Engineer: The target is a sensor protein from Thermotoga maritima, possibly just one domain of it. The site is a helix and the strand beside it, and the binder is a nanobody.

Target sequence: METAIITLSKDGRITEWNKKAEQLFGLKKENVLGRRLKDLPDFEEIGSVAESVFENKEPVFLNFYKFGERYFNIRFSPFRNAKTQLLEGVIITIDD

Starting nanobody: QVQLQESGGGLVQAGGSLRLSCAASGSTLSKYFTGWYRQAPGKEREFVATILGSSYRNYADSVKGRFTISRDNAKNTVYLQMNSLKPEDTAVYYCAVSKKHDLRGVPTADYWGQGTQVTVSS

Backbone model:
Amino acid sequence: METAIITLSKDGRITEWNKKAEQLFGLKKENVLGRRLKDLPDFEEIGSVAESVFENKEPVFLNFYKFGERYFNIRFSPFRNAKTQLLEGVIITIDD
Amino acid sequence: QVQLQESGGGLVQAGGSLRLSCAASGSTLSKYFTGWYRQAPGKEREFVATILGSSYRNYADSVKGRFTISRDNAKNTVYLQMNSLKPEDTAVYYCAVSKKHDLRGVPTADYWGQGTQVTVSS
Repeated sequence: METAIITLSKDGRITEWNKKAEQLFGLKKENVLGRRLKDLPDFEEIGSVAESVFENKEPVFLNFYKFGERYFNIRFSPFRNAKTQLLEGVIITIDD
Repeated sequence: QVQLQESGGGLVQAGGSLRLSCAASGSTLSKYFTGWYRQAPGKEREFVATILGSSYRNYADSVKGRFTISRDNAKNTVYLQMNSLKPEDTAVYYCAVSKKHDLRGVPTADYWGQGTQVTVSS
């Protein structure tokens, strides 16, 4: 899989961190699950955007986001429980 | 359909302060990337600052520590507080809104204001 996928709960805590995310960021899933994304080093801004997406209930995109020496395209999408239609969290996809 | 109205520009001595305002009608600013670009005579329009939601804020390196972007949701207005102004800050300042994409990249936005002149004298 060439896309890093990070999923956050409604309180901004990491619920999914796929293998590509482990490879790109050098952090193992078992060491980040349950932590707030904003609290990880270098993820303060990404976490803040995810918080805004959850509050506003609208997807957003960061184009050519500089992370270290690399540039990423980042999509933030809110998602809902299929039965209740309540917001459950935010999905973050990171390419490049 | 979003209309943006800037105010607060003017002439100020170096070291002084100005606060620019950008009032919006036709949509709620808190949902979108909102920010400021500036253009000096003979130069390309350049990014200054952007805000999204409660805590995402980003600044051009040239203004970090001197400029602060903020938003008043009740007034649907974004502000740029400009302190320690320098002659090189002289430019027309434009308010801009992007519904889905960060303003920091190429200076593309869904809506632009008309601009307000800021002139900083030595």

Analyst: All structures and outcomes here are computed predictions, not measurements. Numbering runs sequentially along each chain, and mutations are always in the nanobody. Each candidate is compared with the template, the best design so far.

Engineer: In CDR3, H101 rests against target F61. What does H101M do?

Analyst: Predicted binding is much stronger, and this becomes the template. The pose shifts: M101 packs against target L62 and forms backbone hydrogen bonds with F61 and N63, while binder K100 and D102 lose theirs to F61. Binder K31 and L52 also gain contacts. The loop probably pairs with the target strand in a better register.

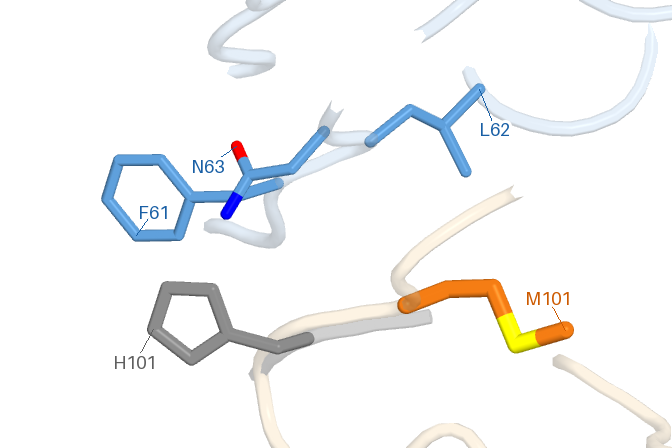
H101M near target F61, L62 and N63, with the old side chain gray, the new one orange and target residues blue. The close-ups each come from a single predicted structure, whose polar contacts are dashed; only those that persist from model to model count as bonds in the text.

Engineer: K99, also in CDR3, has a salt bridge to target E58 and a backbone bond to F61. What about K99G?

Analyst: It ranks far worse. The backbone bond survives, but the salt bridge is gone. Losing the charge pair likely matters, and glycine may also loosen the loop.

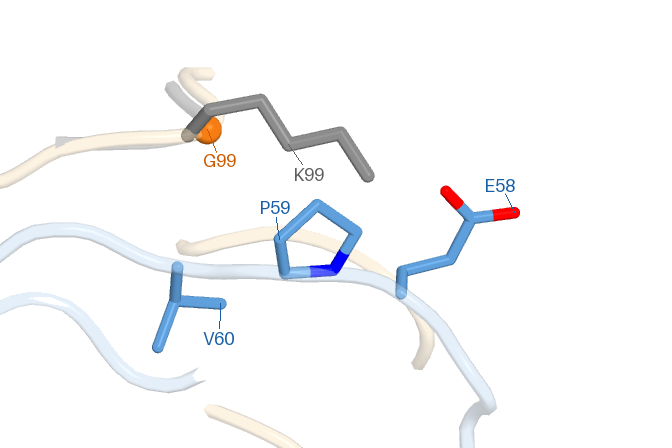
K99G beside target E58, P59 and V60.

Engineer: Take F33V+S54I+S55L. F33 in CDR1 lies on target V60 and L62. In CDR2, S54 hydrogen-bonds to target E55, and S55 to E51 and S52.

Analyst: The combination is computed to be highly unfavorable, with no reliable placement on the target. It removes an aromatic ring and both hydroxyls together, so no single mutation can be blamed.

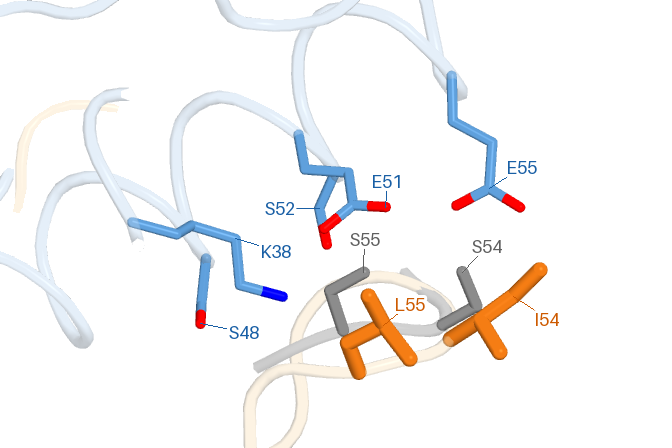
S54I and S55L laid onto the template's pose, near target S48, E51, S52 and E55.

Engineer: D102 in CDR3 touches target F64. How does D102M fare?

Analyst: Predicted binding is weaker. Methionine reaches target N63 as well as F64, and other contacts appear, but binder S54 and S55 lose some of their hold on the helix. Gains along the strand may come at the helix's expense.

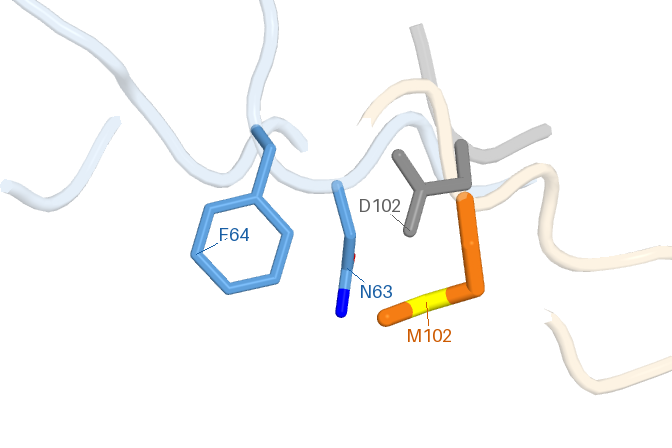
D102M next to target N63 and F64.

Engineer: Y56 in CDR2 hydrogen-bonds to target E45 and sits against E45, S48 and V49. And Y56W?

Analyst: It is predicted to impair binding severely, and no dependable pose emerges. The larger ring may not fit against the helix.

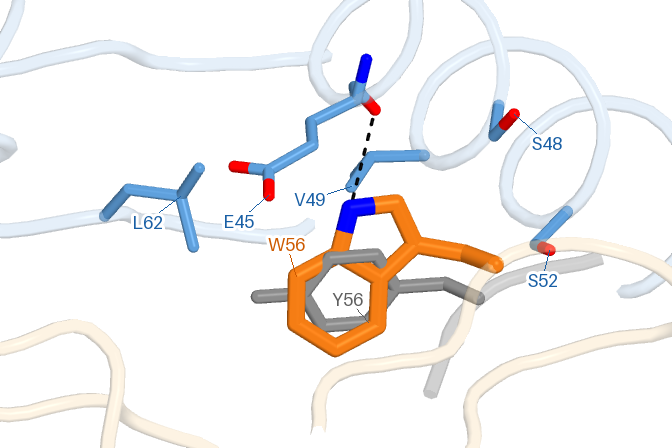
Y56W with target E45, S48, V49 and S52.

Engineer: L103 in CDR3 contacts target L62 and Y65, with a backbone bond to N63. What happens with L103M?

Analyst: That ranks better and is carried forward. M103 keeps those contacts and adds target F64, which binder D102 no longer touches. A longer, flexible chain probably settles more easily into this hydrophobic patch.

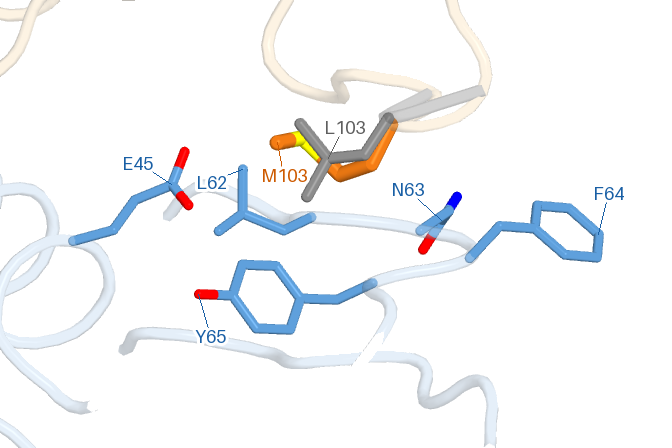
L103M among target L62, N63, F64 and Y65.

Engineer: Back to Y56, with its hydrogen bond to target E45. What does Y56F give?

Analyst: Weaker predicted binding. The ring still meets target E45 and V49, but the hydrogen bond and the S48 contact disappear, and binder S55 loses contacts too. In this template, the hydroxyl seems to help seat CDR2.

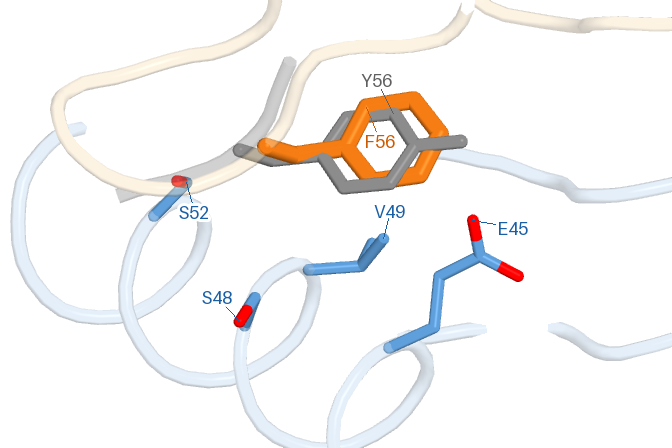
Y56F against target E45, S48 and V49.

Engineer: And Y56K, replacing the same tyrosine that lies over target E45, S48 and V49?

Analyst: It ranks far worse, without a trustworthy pose. Lysine could in principle pair with the glutamate, but charge apparently cannot substitute for a flat ring on this surface.

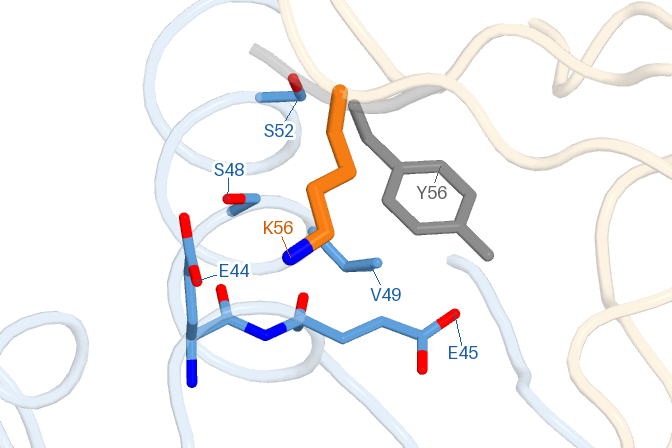
Y56K laid onto the template's pose, near target E44, E45, S48 and V49.

Engineer: L52 in CDR2 packs against target S52 and V60, and has a backbone hydrogen bond to that serine. What about L52S?

Analyst: Predicted binding is much weaker, and the complex has no convincing arrangement. Leucine spans helix and strand, so a small polar residue probably leaves a gap between them.

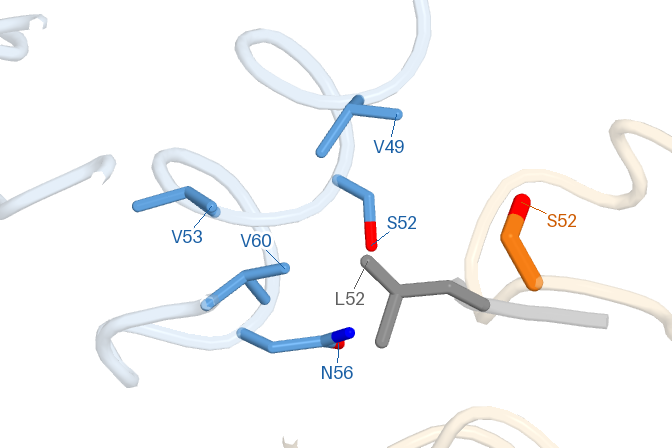
L52S near target V49, S52, V53 and V60.

Engineer: What does F33V do alone, replacing the ring on target V60 and L62?

Analyst: It is computed to be very unfavorable, again with no reliable pose. Valine is likely too short to cover that patch. This mutation could account for the earlier triple's result, though the effects of S54I and S55L remain unknown.

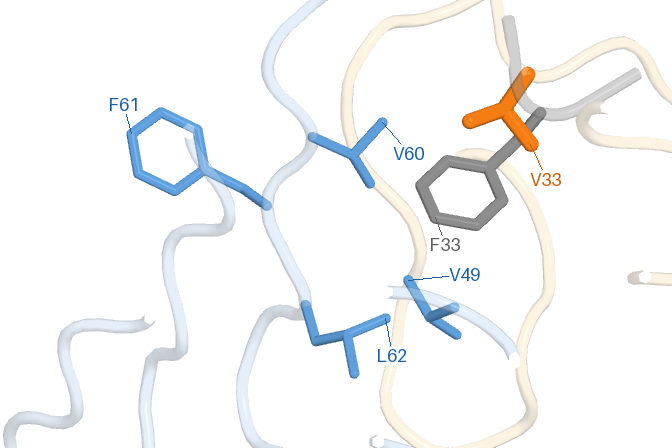
F33V facing target V49, V60, F61 and L62.

Engineer: Consider L52I+K100R+R104Y. L52 touches target S52 and V60, while in CDR3, K100 leans on target F61 and R104 on F64.

Analyst: The candidate ranks far worse and adopts a different pose. I52 only grazes target E45, V49 and L62, R100 moves to N56, and Y104 just brushes F61. The mutations' separate shares are unclear.

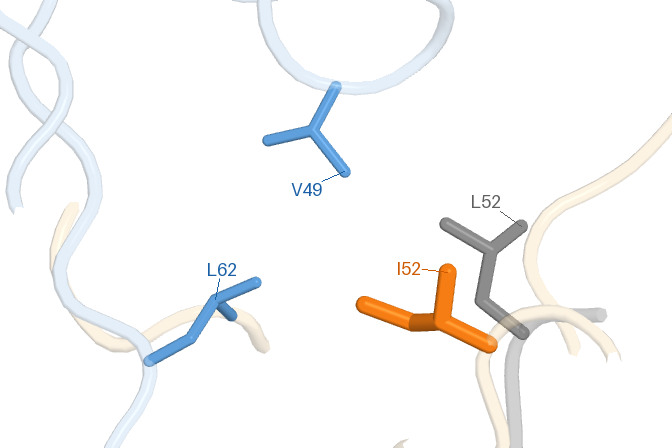
L52I near target V49 and L62, with the old binder laid onto the new pose.

Engineer: And R104Y by itself, where arginine meets target F64?

Analyst: It is predicted to impair binding greatly. Tyrosine still touches F64, so the contacts don't explain the drop. Arginine's positive charge may matter near this acidic site, but that is conjecture.

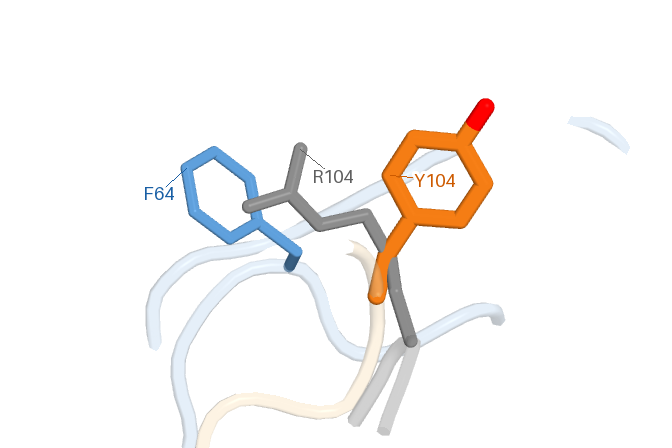
R104Y beside target F64.

Engineer: M103 covers target L62, F64 and Y65, and bonds to the N63 backbone. How does M103A compare?

Analyst: It ranks worse. Alanine retains the backbone bond and touches L62 and Y65, but F64 is out of reach, and binder F33 loses target L62. That supports the idea that length helps here.

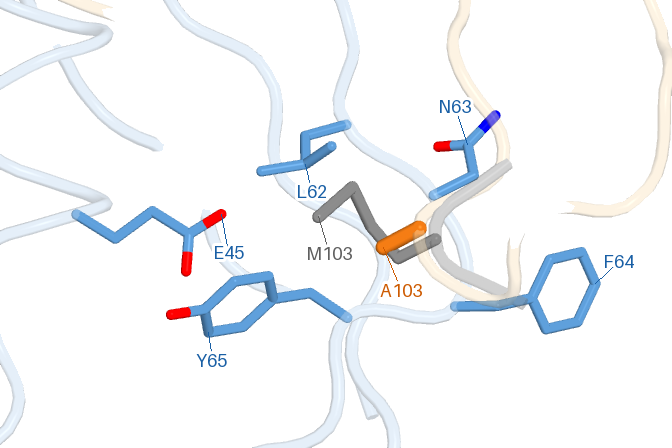
M103A with target L62, N63, F64 and Y65.

Engineer: F33 still sits on target V60 and L62. What comes of F33W?

Analyst: Predicted binding is far weaker. Tryptophan keeps both contacts, adds target V49 and hydrogen-bonds to the F61 backbone, so the contacts alone don't account for it. Its bulk may strain the fit; touching more residues need not help.

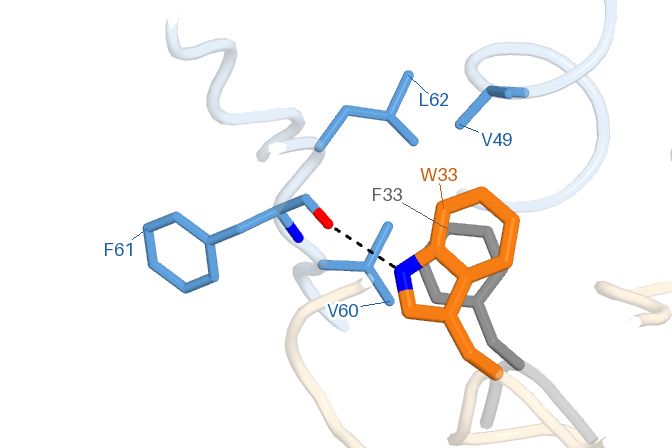
F33W against target V49, V60, F61 and L62.

Engineer: What about M103P, at the methionine that packs on target L62, F64 and Y65 and pairs with N63?

Analyst: That is computed to be strongly unfavorable. Only the F64 contact remains. Proline has no backbone NH to donate and restricts the loop, which probably explains the lost bond to N63 and a larger penalty than alanine's.

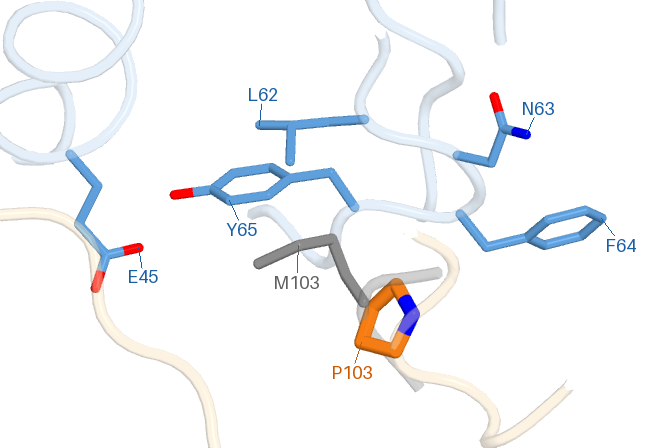
M103P near target L62, N63, F64 and Y65.

Engineer: Take S30L+F33Y+S54Y. S30 in CDR1 has a backbone bond to target N56, F33 covers V60 and L62, and S54 bonds to E55.

Analyst: It ranks far worse, and no credible pose is found. Larger residues may crowd the serines' polar contacts, or a hydroxyl at position 33 may suit the hydrophobic patch poorly. This candidate cannot distinguish those possibilities.

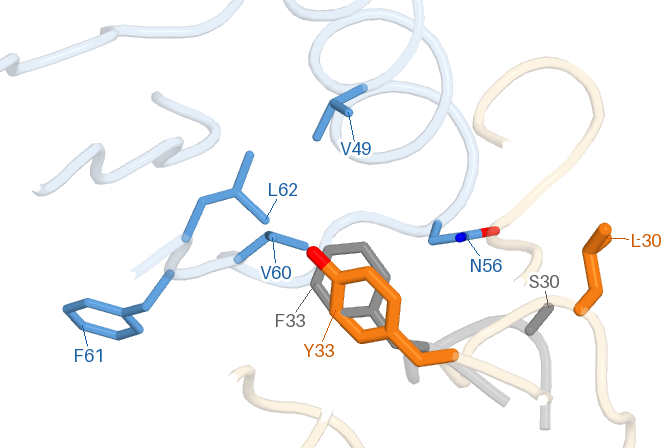
F33Y and S30L near target N56, V60, F61 and L62.

Engineer: And S55F+Y56F+M101F? S55 touches target S48 and hydrogen-bonds to E51 and S52. Y56 bonds to E45 and lies on S48 and V49, while M101 pairs with the backbone of F61 and N63.

Analyst: This is predicted to improve binding, and it becomes the template. F55 spreads over target S48, E51, S52 and E55, with backbone bonds to both serines. F56 keeps its helix packing, and F101 keeps the strand pairing while touching L62. Binder N58 now hydrogen-bonds to target E45, perhaps replacing the tyrosine's bond. Since Y56F alone ranks worse, its partners probably compensate, but neither can be credited individually.

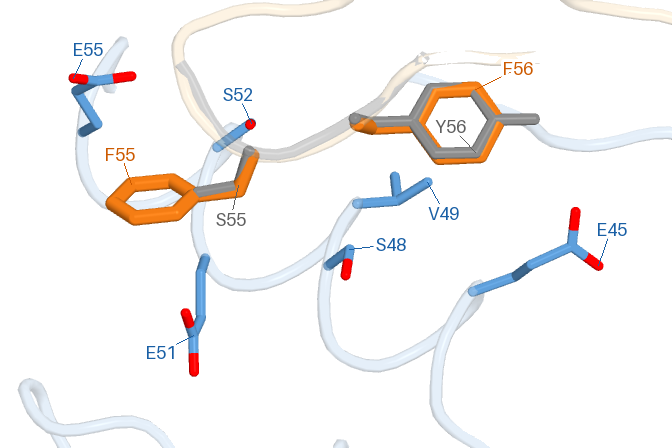
S55F and Y56F along target E45, S48, V49, E51, S52 and E55.

Engineer: Which design is best overall?

Analyst: That latest template, which carries S55F+Y56F+H101F+L103M relative to the start. It ranks far better than the starting nanobody, and its interface is predicted with confidence.

Final nanobody: QVQLQESGGGLVQAGGSLRLSCAASGSTLSKYFTGWYRQAPGKEREFVATILGSFFRNYADSVKGRFTISRDNAKNTVYLQMNSLKPEDTAVYYCAVSKKFDMRGVPTADYWGQGTQVTVSS

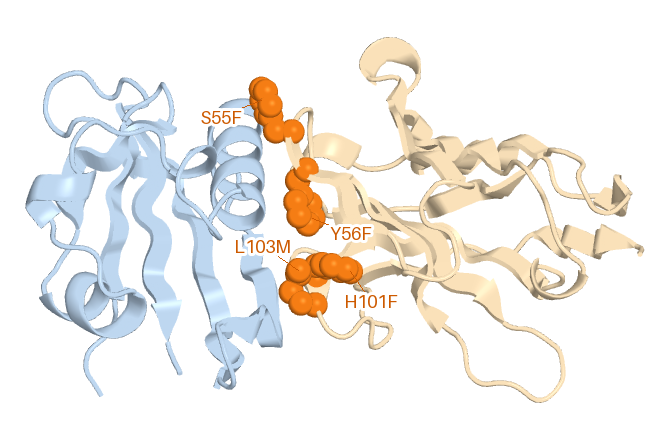
The whole final complex, with the target pale blue, the binder pale orange and side chains that differ from the start as orange spheres.

Engineer: So what does this target want from a binder?

Analyst: The predictions favor a CDR3 that pairs with the target strand, through backbone bonds from binder positions 99, 101 and 103 to F61 and N63. They favor lysine at 99 opposite target E58, methionine or phenylalanine at 101, a long flexible hydrophobic chain at 103 and arginine at 104 beside target F64. Binder F33 and L52 cover the patch around target V60, where size appears critical.

Along the helix, they favor a single aromatic ring at binder 56, with a hydrogen-bond partner for target E45. Phenylalanine at 55 fits in the final combination, while binder S30 and S54 supply bonds to target N56 and E55.

They disfavor shrinking 33, 52 or 103, tryptophan at 33 or 56, lysine at 56, glycine at 99, methionine at 102, proline at 103 and tyrosine at 104.